Editing a minibinder against a polyhydroxyalkanoic acid system protein

The surface covered by the binder was a largely hydrophobic stretch of beta strands, bordered by helices and loops, on a polyhydroxyalkanoic acid system protein from Sphingomonadales. The sequence used may be just one domain of that protein.

Target: MAQPIRFDIPHRLGRAEARRRMDGGLDDLDRAMPFASRIDKTWQEDRLVVEVTAMGQVTTAHLDVGDDHVHVALALPGLLGMFGEKIAGFFRKRTTELLEDKSKR

Starting binder: DESLTRREFRRFMRELRREFREFFREFLRRLSGSGGGGGAEEKAEEAAKQLAAMFAIFGIIMYLILILRDEDKKKKKQ

Backbone model:
């Protein structure tokens, strides 16, 4: 079973600017990320679908852009057992810390 | 100074890489401690591939969080 991660990224950019930054940011990463074999992006209206390939494994994230937030849905590859849960927990903790650091106000 | 987002990103990626390395070492340690059956090498290789994919997508999401958090288009310069 996939290890789902879902959370919201708050922003005050407005939908159009948020889309622009996300799209440009992925282009920057594609040129600057030597550790990913391939980064594919596809827009479906306000949803950004990101597919990353590394060592033959494909992982997909959906980022739904709203006026004041982006909803992230990420299904992780099936590392079975305790390590999959530990890694997902680590990511959730770091994203929560990052979002709480600046999300108020 | 305008590369502050990329500087923070590199910092997070170093921390993330360290954590993934430690997870993988612990995984290998448990495989060795269980006597190392004939499937242990295949399991180690599969785990490494899955960790690489997770590392990559986590890095991308962390970067997107950083660029969206930086609403400082109108922020005063330091």

The binder had 78 residues, with its second helix lying against the strands and its first running alongside. All structures and verdicts on binding here came from computation, and none from experiment. A script chose the edits, and each mutant was built on the running best and compared with it.

1. With tyrosine in place of Phe55, tryptophan in place of Arg69 and aspartate in place of Glu71, the modelled interface improved. Arg69 had sat near the target's Lys102, a like charge. Trp69 packed against the target's Pro10, Leu99 and Lys102 and hydrogen-bonded to the Pro10 backbone, so relieving repulsion and adding a broad ring plausibly helped. Tyr55 stayed on target Phe35, while Asp71 lost touch with target Arg12 and Leu13. All three edits were carried forward, their separate contributions unknown.

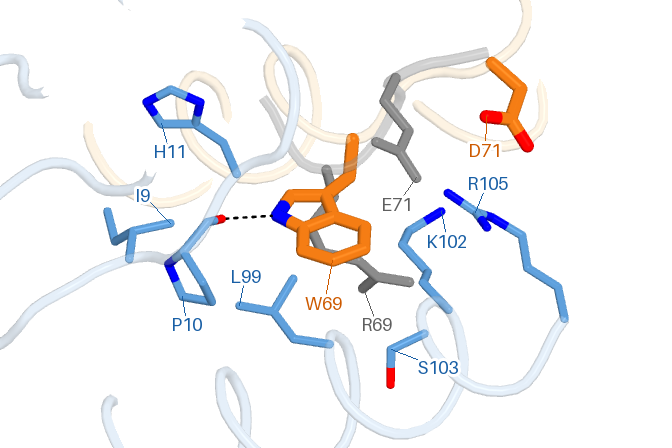
Tryptophan in place of Arg69 and aspartate in place of Glu71 near target Pro10, Leu99 and Lys102, with old side chains gray, new ones orange and target residues blue. Only one of the repeated predictions is pictured each time, with dashes for its possible hydrogen bonds; only those that persist from model to model count as bonds in the text.

2. Phenylalanine in place of Ala47 and aspartate in place of Lys74 left the predicted binding about level. On the second helix, Phe47 reached the target's Leu79, Leu80 and Phe83, where alanine had only grazed the leucines. Binder position 74 merely brushed target Arg21 with either charge. The added packing brought no evident gain, and neither edit was kept.

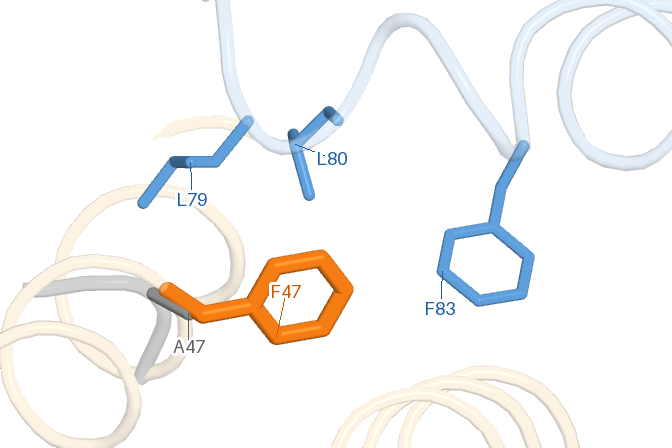
Phenylalanine in place of Ala47, beside target Leu79, Leu80 and Phe83.

3. Phenylalanine in place of Ala47, now with leucine in place of Phe58, scored above the running best. Phe47 made the same contacts as in mutant 2. Midway along the second helix, Leu58 held on to the target's Leu74 and Phe91 but gave up Ile87. The comparison pointed toward leucine, perhaps an easier fit in this hydrophobic hollow, though it was never tested alone. Both edits were carried forward.

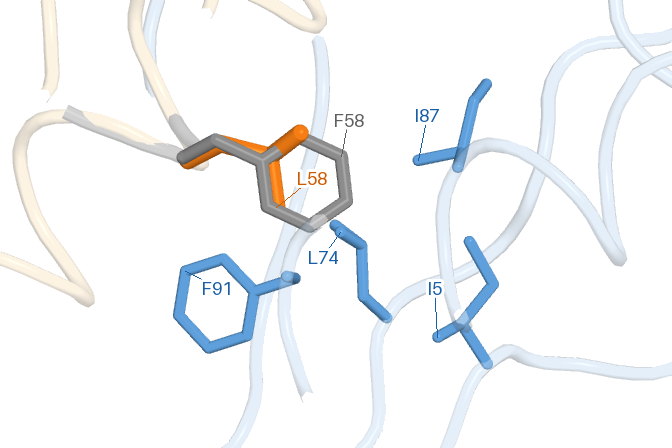
Leucine in place of Phe58, among target Ile5, Leu74, Ile87 and Phe91.

4. The predicted effect of histidine in place of Glu26, leucine in place of Phe47 and isoleucine in place of Met62 was negative. Each edit gave something up. His26, on the first helix, lost both the salt bridge to target Lys86 and the contact with Phe83. Leu47 retained only target Leu79, and Ile62 kept target Phe91 but not Thr95. Any of these losses could have mattered, and the mutant was dropped.

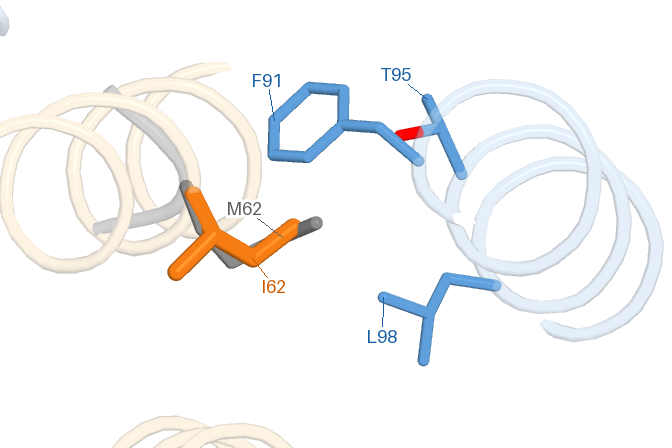
Isoleucine in place of Met62, near target Phe91, Thr95 and Leu98.

5. Glycine in place of Ala52, valine in place of Leu58 and histidine in place of Leu66 made a far poorer predicted binder. Gly52 hardly reached target Met55, and Val58 lost target Leu74, although His66 settled against target Leu98. Valine may have been too short for the hollow, and glycine tends to loosen a helix. The running best stood.

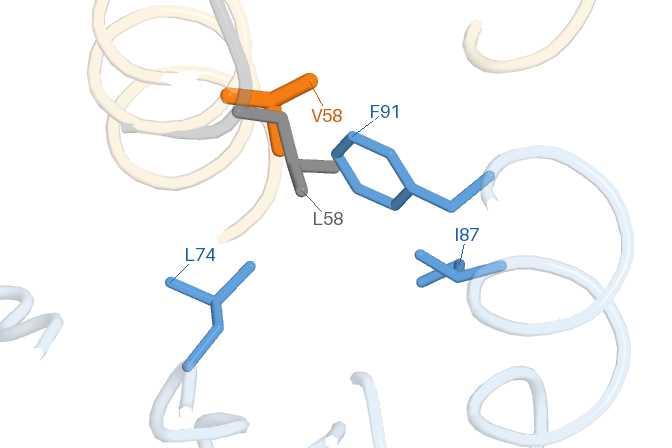
Valine in place of Leu58, with target Leu74, Ile87 and Phe91.

6. With alanine in place of Met13, lysine in place of Met54 and valine in place of Ile57, the modelled interface deteriorated sharply. Ala13 lost target Phe35, and Val57 lost target Ala61. Lys54 hydrogen-bonded to the target's Thr59 but gave up Leu74 and Pro77. A charge among leucines, together with two shortened hydrophobic side chains, probably cost more than that bond returned. Nothing was kept.

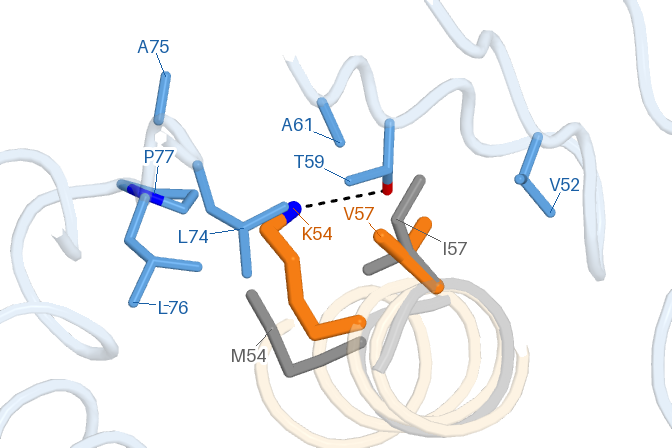
Lysine in place of Met54 and valine in place of Ile57, by target Val52, Thr59, Leu74 and Leu76.

7. Tryptophan in place of Ile60 and arginine in place of Ile61 scored far below the running best. Ile60 had nestled among the target's Leu29, Met33, Ile39, Val50 and Val52, and Ile61 against its Val72 and Phe91. The mutant could not be placed with confidence, so its contacts were unknown. A bulky ring and a charge were probably too much for this hydrophobic centre, and both were discarded.

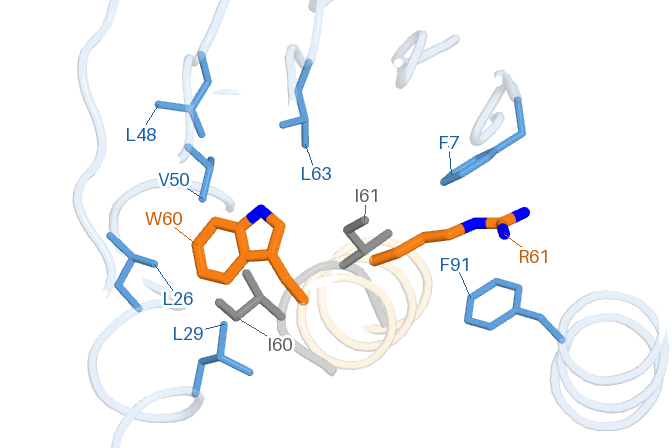
Tryptophan in place of Ile60 and arginine in place of Ile61, with target Leu29, Val50 and Phe91.

8. Valine in place of Met54, alanine in place of Leu66 and asparagine in place of Lys77 had a negative predicted effect. Val54 kept the target's Leu76, Pro77 and Leu80 but, like lysine, missed Leu74, suggesting that methionine's reach mattered as well as its lack of charge. Ala66 lost a faint contact, and binder position 77 had no stable partner either way. These edits were dropped.

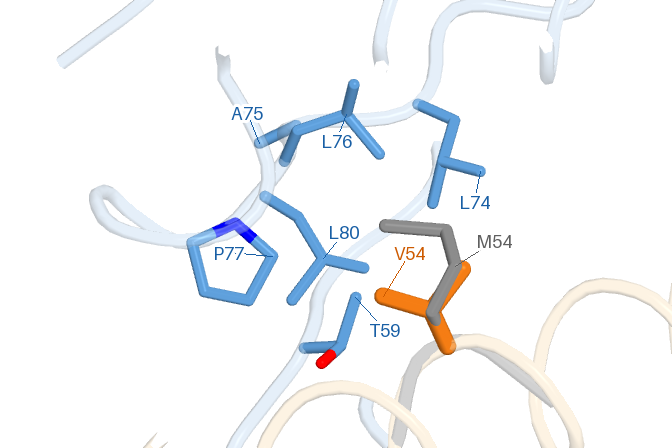
Valine in place of Met54, near target Leu74, Leu76, Pro77 and Leu80.

9. Restoring phenylalanine in place of Leu58, along with lysine in place of Ile65, gave a poorer predicted binder. Phe58 picked up the target's Ile5 and Ile87. Lys65 stayed on the target's Ile9 and Thr95 but traded Phe91 for Leu99, and the binder's Trp69 lost its hold on target Pro10. Burying a charge was a plausible cost, though the edit also undid the leucine of mutant 3. The running best remained.

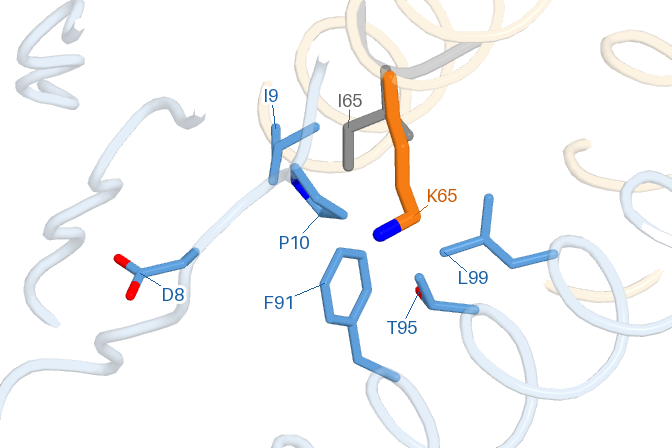
Lysine in place of Ile65, among target Ile9, Phe91, Thr95 and Leu99.

10. The modelled interface deteriorated greatly with tyrosine in place of Phe27, alanine in place of Leu64 and arginine in place of Leu68. The two leucines had together covered the target's Leu13, Ala18, Met22, Gly25 and Leu26. Ala64 kept only Leu26, and Arg68 touched only Gly25, also losing a backbone hydrogen bond to target Arg21. Tyr27 lost target Phe83. Uncovering that hydrophobic patch seemed the likeliest cause, and nothing was carried forward.

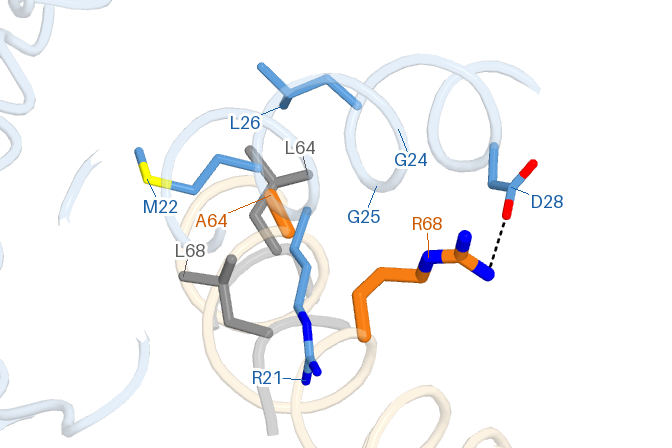
Arginine in place of Leu68 and alanine in place of Leu64, by target Arg21, Met22, Gly25 and Leu26, with the old binder overlaid on the new pose.

11. Glutamate in place of Met54 and methionine in place of Leu64 scored below the running best. Met64 kept leucine's contacts and added target Leu63. Glu54 lost the target's Leu74 and Pro77, and the binder's Ile57 and Leu58 slipped off Leu74 too. Position 54 was the stronger suspect, since positive, short and now negative replacements had all surrendered that contact. Neither edit was retained.

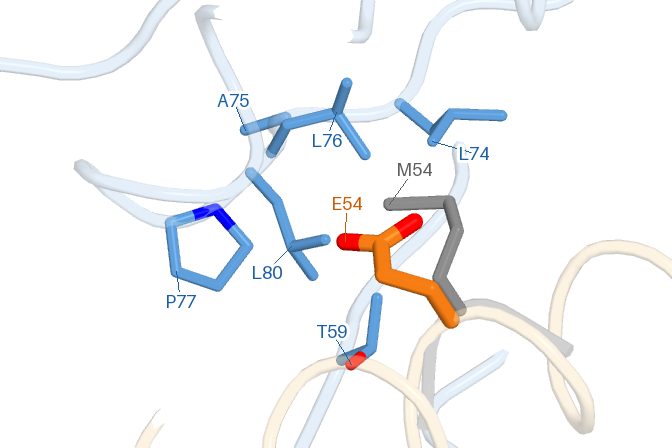
Glutamate in place of Met54, with target Thr59, Leu74, Leu76 and Leu80.

12. For tyrosine in place of Glu19, isoleucine in place of Met62 and lysine in place of Ile67, the predicted effect was negative. Tyr19 stayed on target Phe90, and Ile62 again missed target Thr95. Lys67 moved from target Arg21 to Gly25, losing a backbone hydrogen bond, while the binder's Trp69 lost packing against target Pro10 and His11. Lysine may have sat poorly near the arginine's like charge. The mutant was set aside.

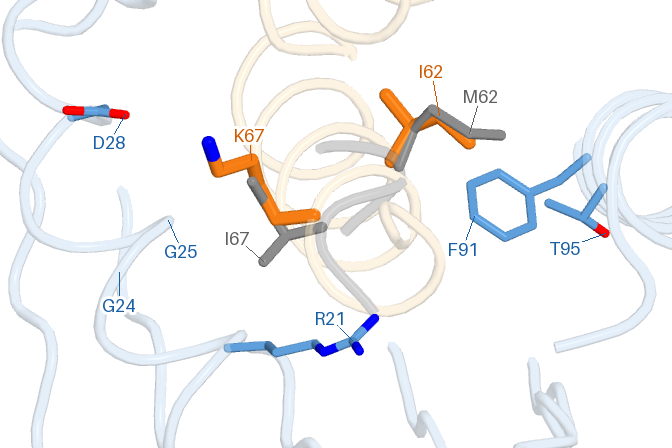
Isoleucine in place of Met62 and lysine in place of Ile67, near target Arg21, Gly25, Phe91 and Thr95.

13. Glycine in place of Glu8, glutamine in place of Glu15 and tyrosine in place of Phe23 scored about the same as the running best. On the first helix, Gly8 nearly lost target Leu98, and Gln15 exchanged a salt bridge to target Arg94 for a hydrogen bond. Tyr23 kept its packing and added a hydrogen bond to the backbone of target Lys86. These changes may have been minor or offsetting, and none was kept.

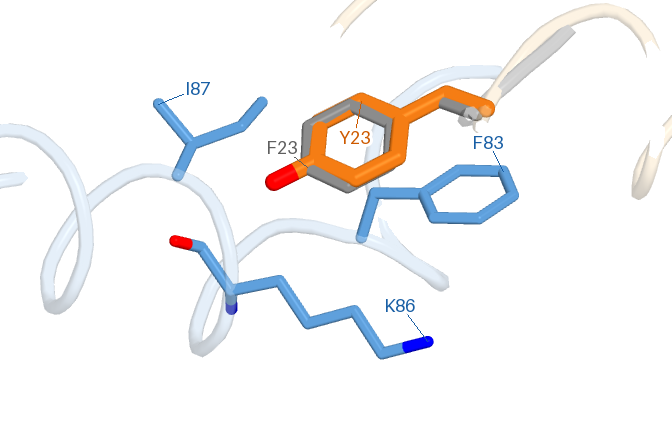
Tyrosine in place of Phe23, against target Phe83, Lys86 and Ile87.

14. Aspartate in place of Glu15, valine in place of Ala53 and asparagine in place of Ile67 produced a better predicted binder. Asp15 preserved the salt bridge to target Arg94. Ala53 had touched only the target's Gln57, whereas Val53 also met its Val52, Ala54, Val58 and Thr59, plausibly filling spare room on the strands. Asn67 moved from target Arg21 to Gly25, as lysine had, so that shift alone did not explain mutant 12. All three edits were carried forward, though none was isolated.

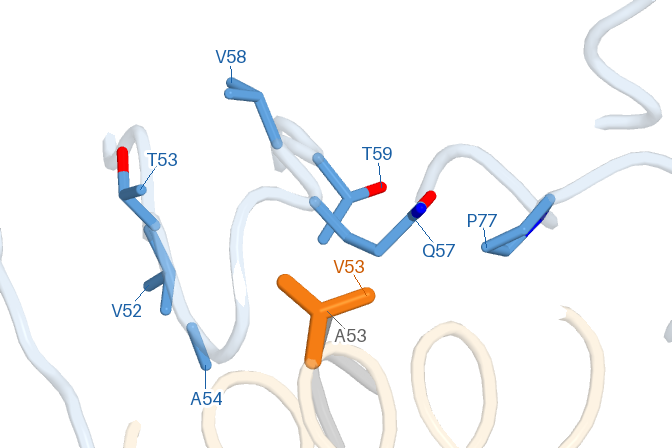
Valine in place of Ala53, with target Val52, Ala54, Gln57, Val58 and Thr59.

15. With tyrosine in place of Lys43, serine in place of Met62 and methionine in place of Leu66, the modelled interface deteriorated. Tyr43 only skimmed target Leu79 and Met66 rested on target Leu98, much like their predecessors. Small, polar Ser62 all but lost target Phe91, the likeliest local cost. The binder's Arg6 also lost its salt bridge to target Asp28. The edits were dropped.

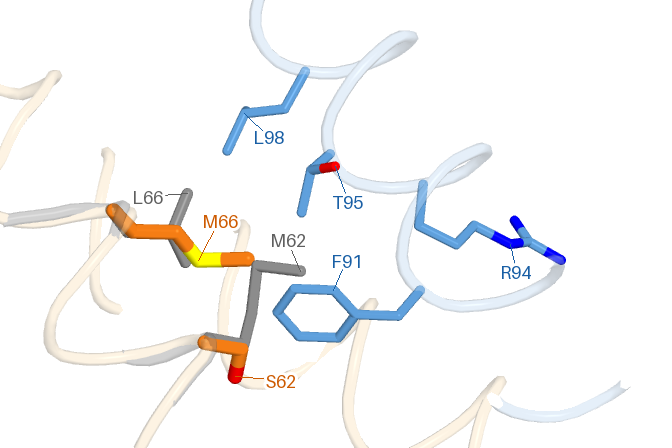
Serine in place of Met62 and methionine in place of Leu66, near target Phe91, Thr95 and Leu98.

16. Lysine in place of Glu2 and glutamate in place of Lys75 made no appreciable predicted difference. Both lay near the binder's ends, without lasting target contact before or after. The salt bridge from binder Asp71 to target Lys102 disappeared at no evident cost, and the running best was unchanged.

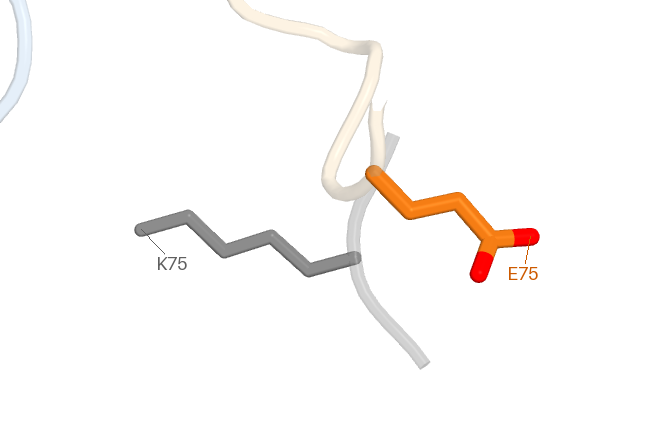
Glutamate in place of Lys75, with the old binder overlaid on the new pose and no target residue near enough to draw.

The overall best was mutant 14, a far better predicted binder than the start, with a confidently modelled interface. Its accumulated edits were Asp15, Phe47, Val53, Tyr55, Leu58, Asn67, Trp69 and Asp71.

Final binder: DESLTRREFRRFMRDLRREFREFFREFLRRLSGSGGGGGAEEKAEEFAKQLAVMYAILGIIMYLILNLWDDDKKKKKQ

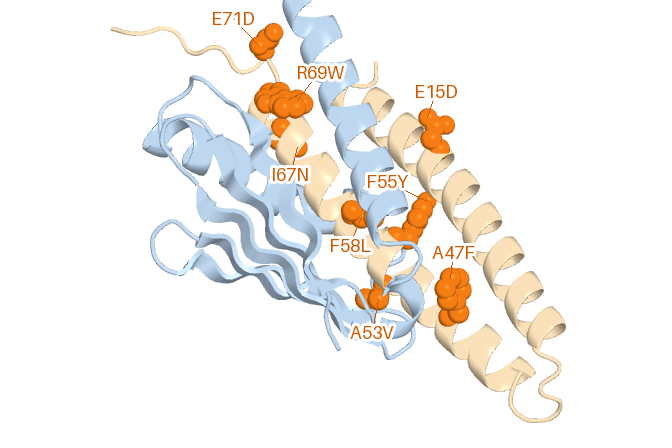
The whole final complex, with the target pale blue, the binder pale orange and side chains that differ from the start as orange spheres.

The predictions favored a second helix with a continuous hydrophobic face fitted to the target's strands and neighbouring helices. Because edits came in groups, each single-position preference remained an inference. The binder's core wanted medium-sized nonpolar side chains: Met54, Ile57 and Leu58 around target Leu74; Ile60 among target Leu29, Met33 and Val50; Ile61, Met62 and Ile65 against target Phe91; and Leu64 and Leu68 toward target Leu26 and Ala18. The better models also had binder Val53 on the strands and a large aromatic, Trp69, by target Leu99 and Lys102.

At the rim, the favored design paired binder Asp15 with target Arg94 and binder Glu26 with target Lys86, although polar contacts appeared more negotiable than core packing. The predictions argued against charges at binder positions 54, 61, 65 and 68, against shrinking core side chains, and possibly against a bulky ring at 60. Reversing charges near the binder's ends offered no predicted gain.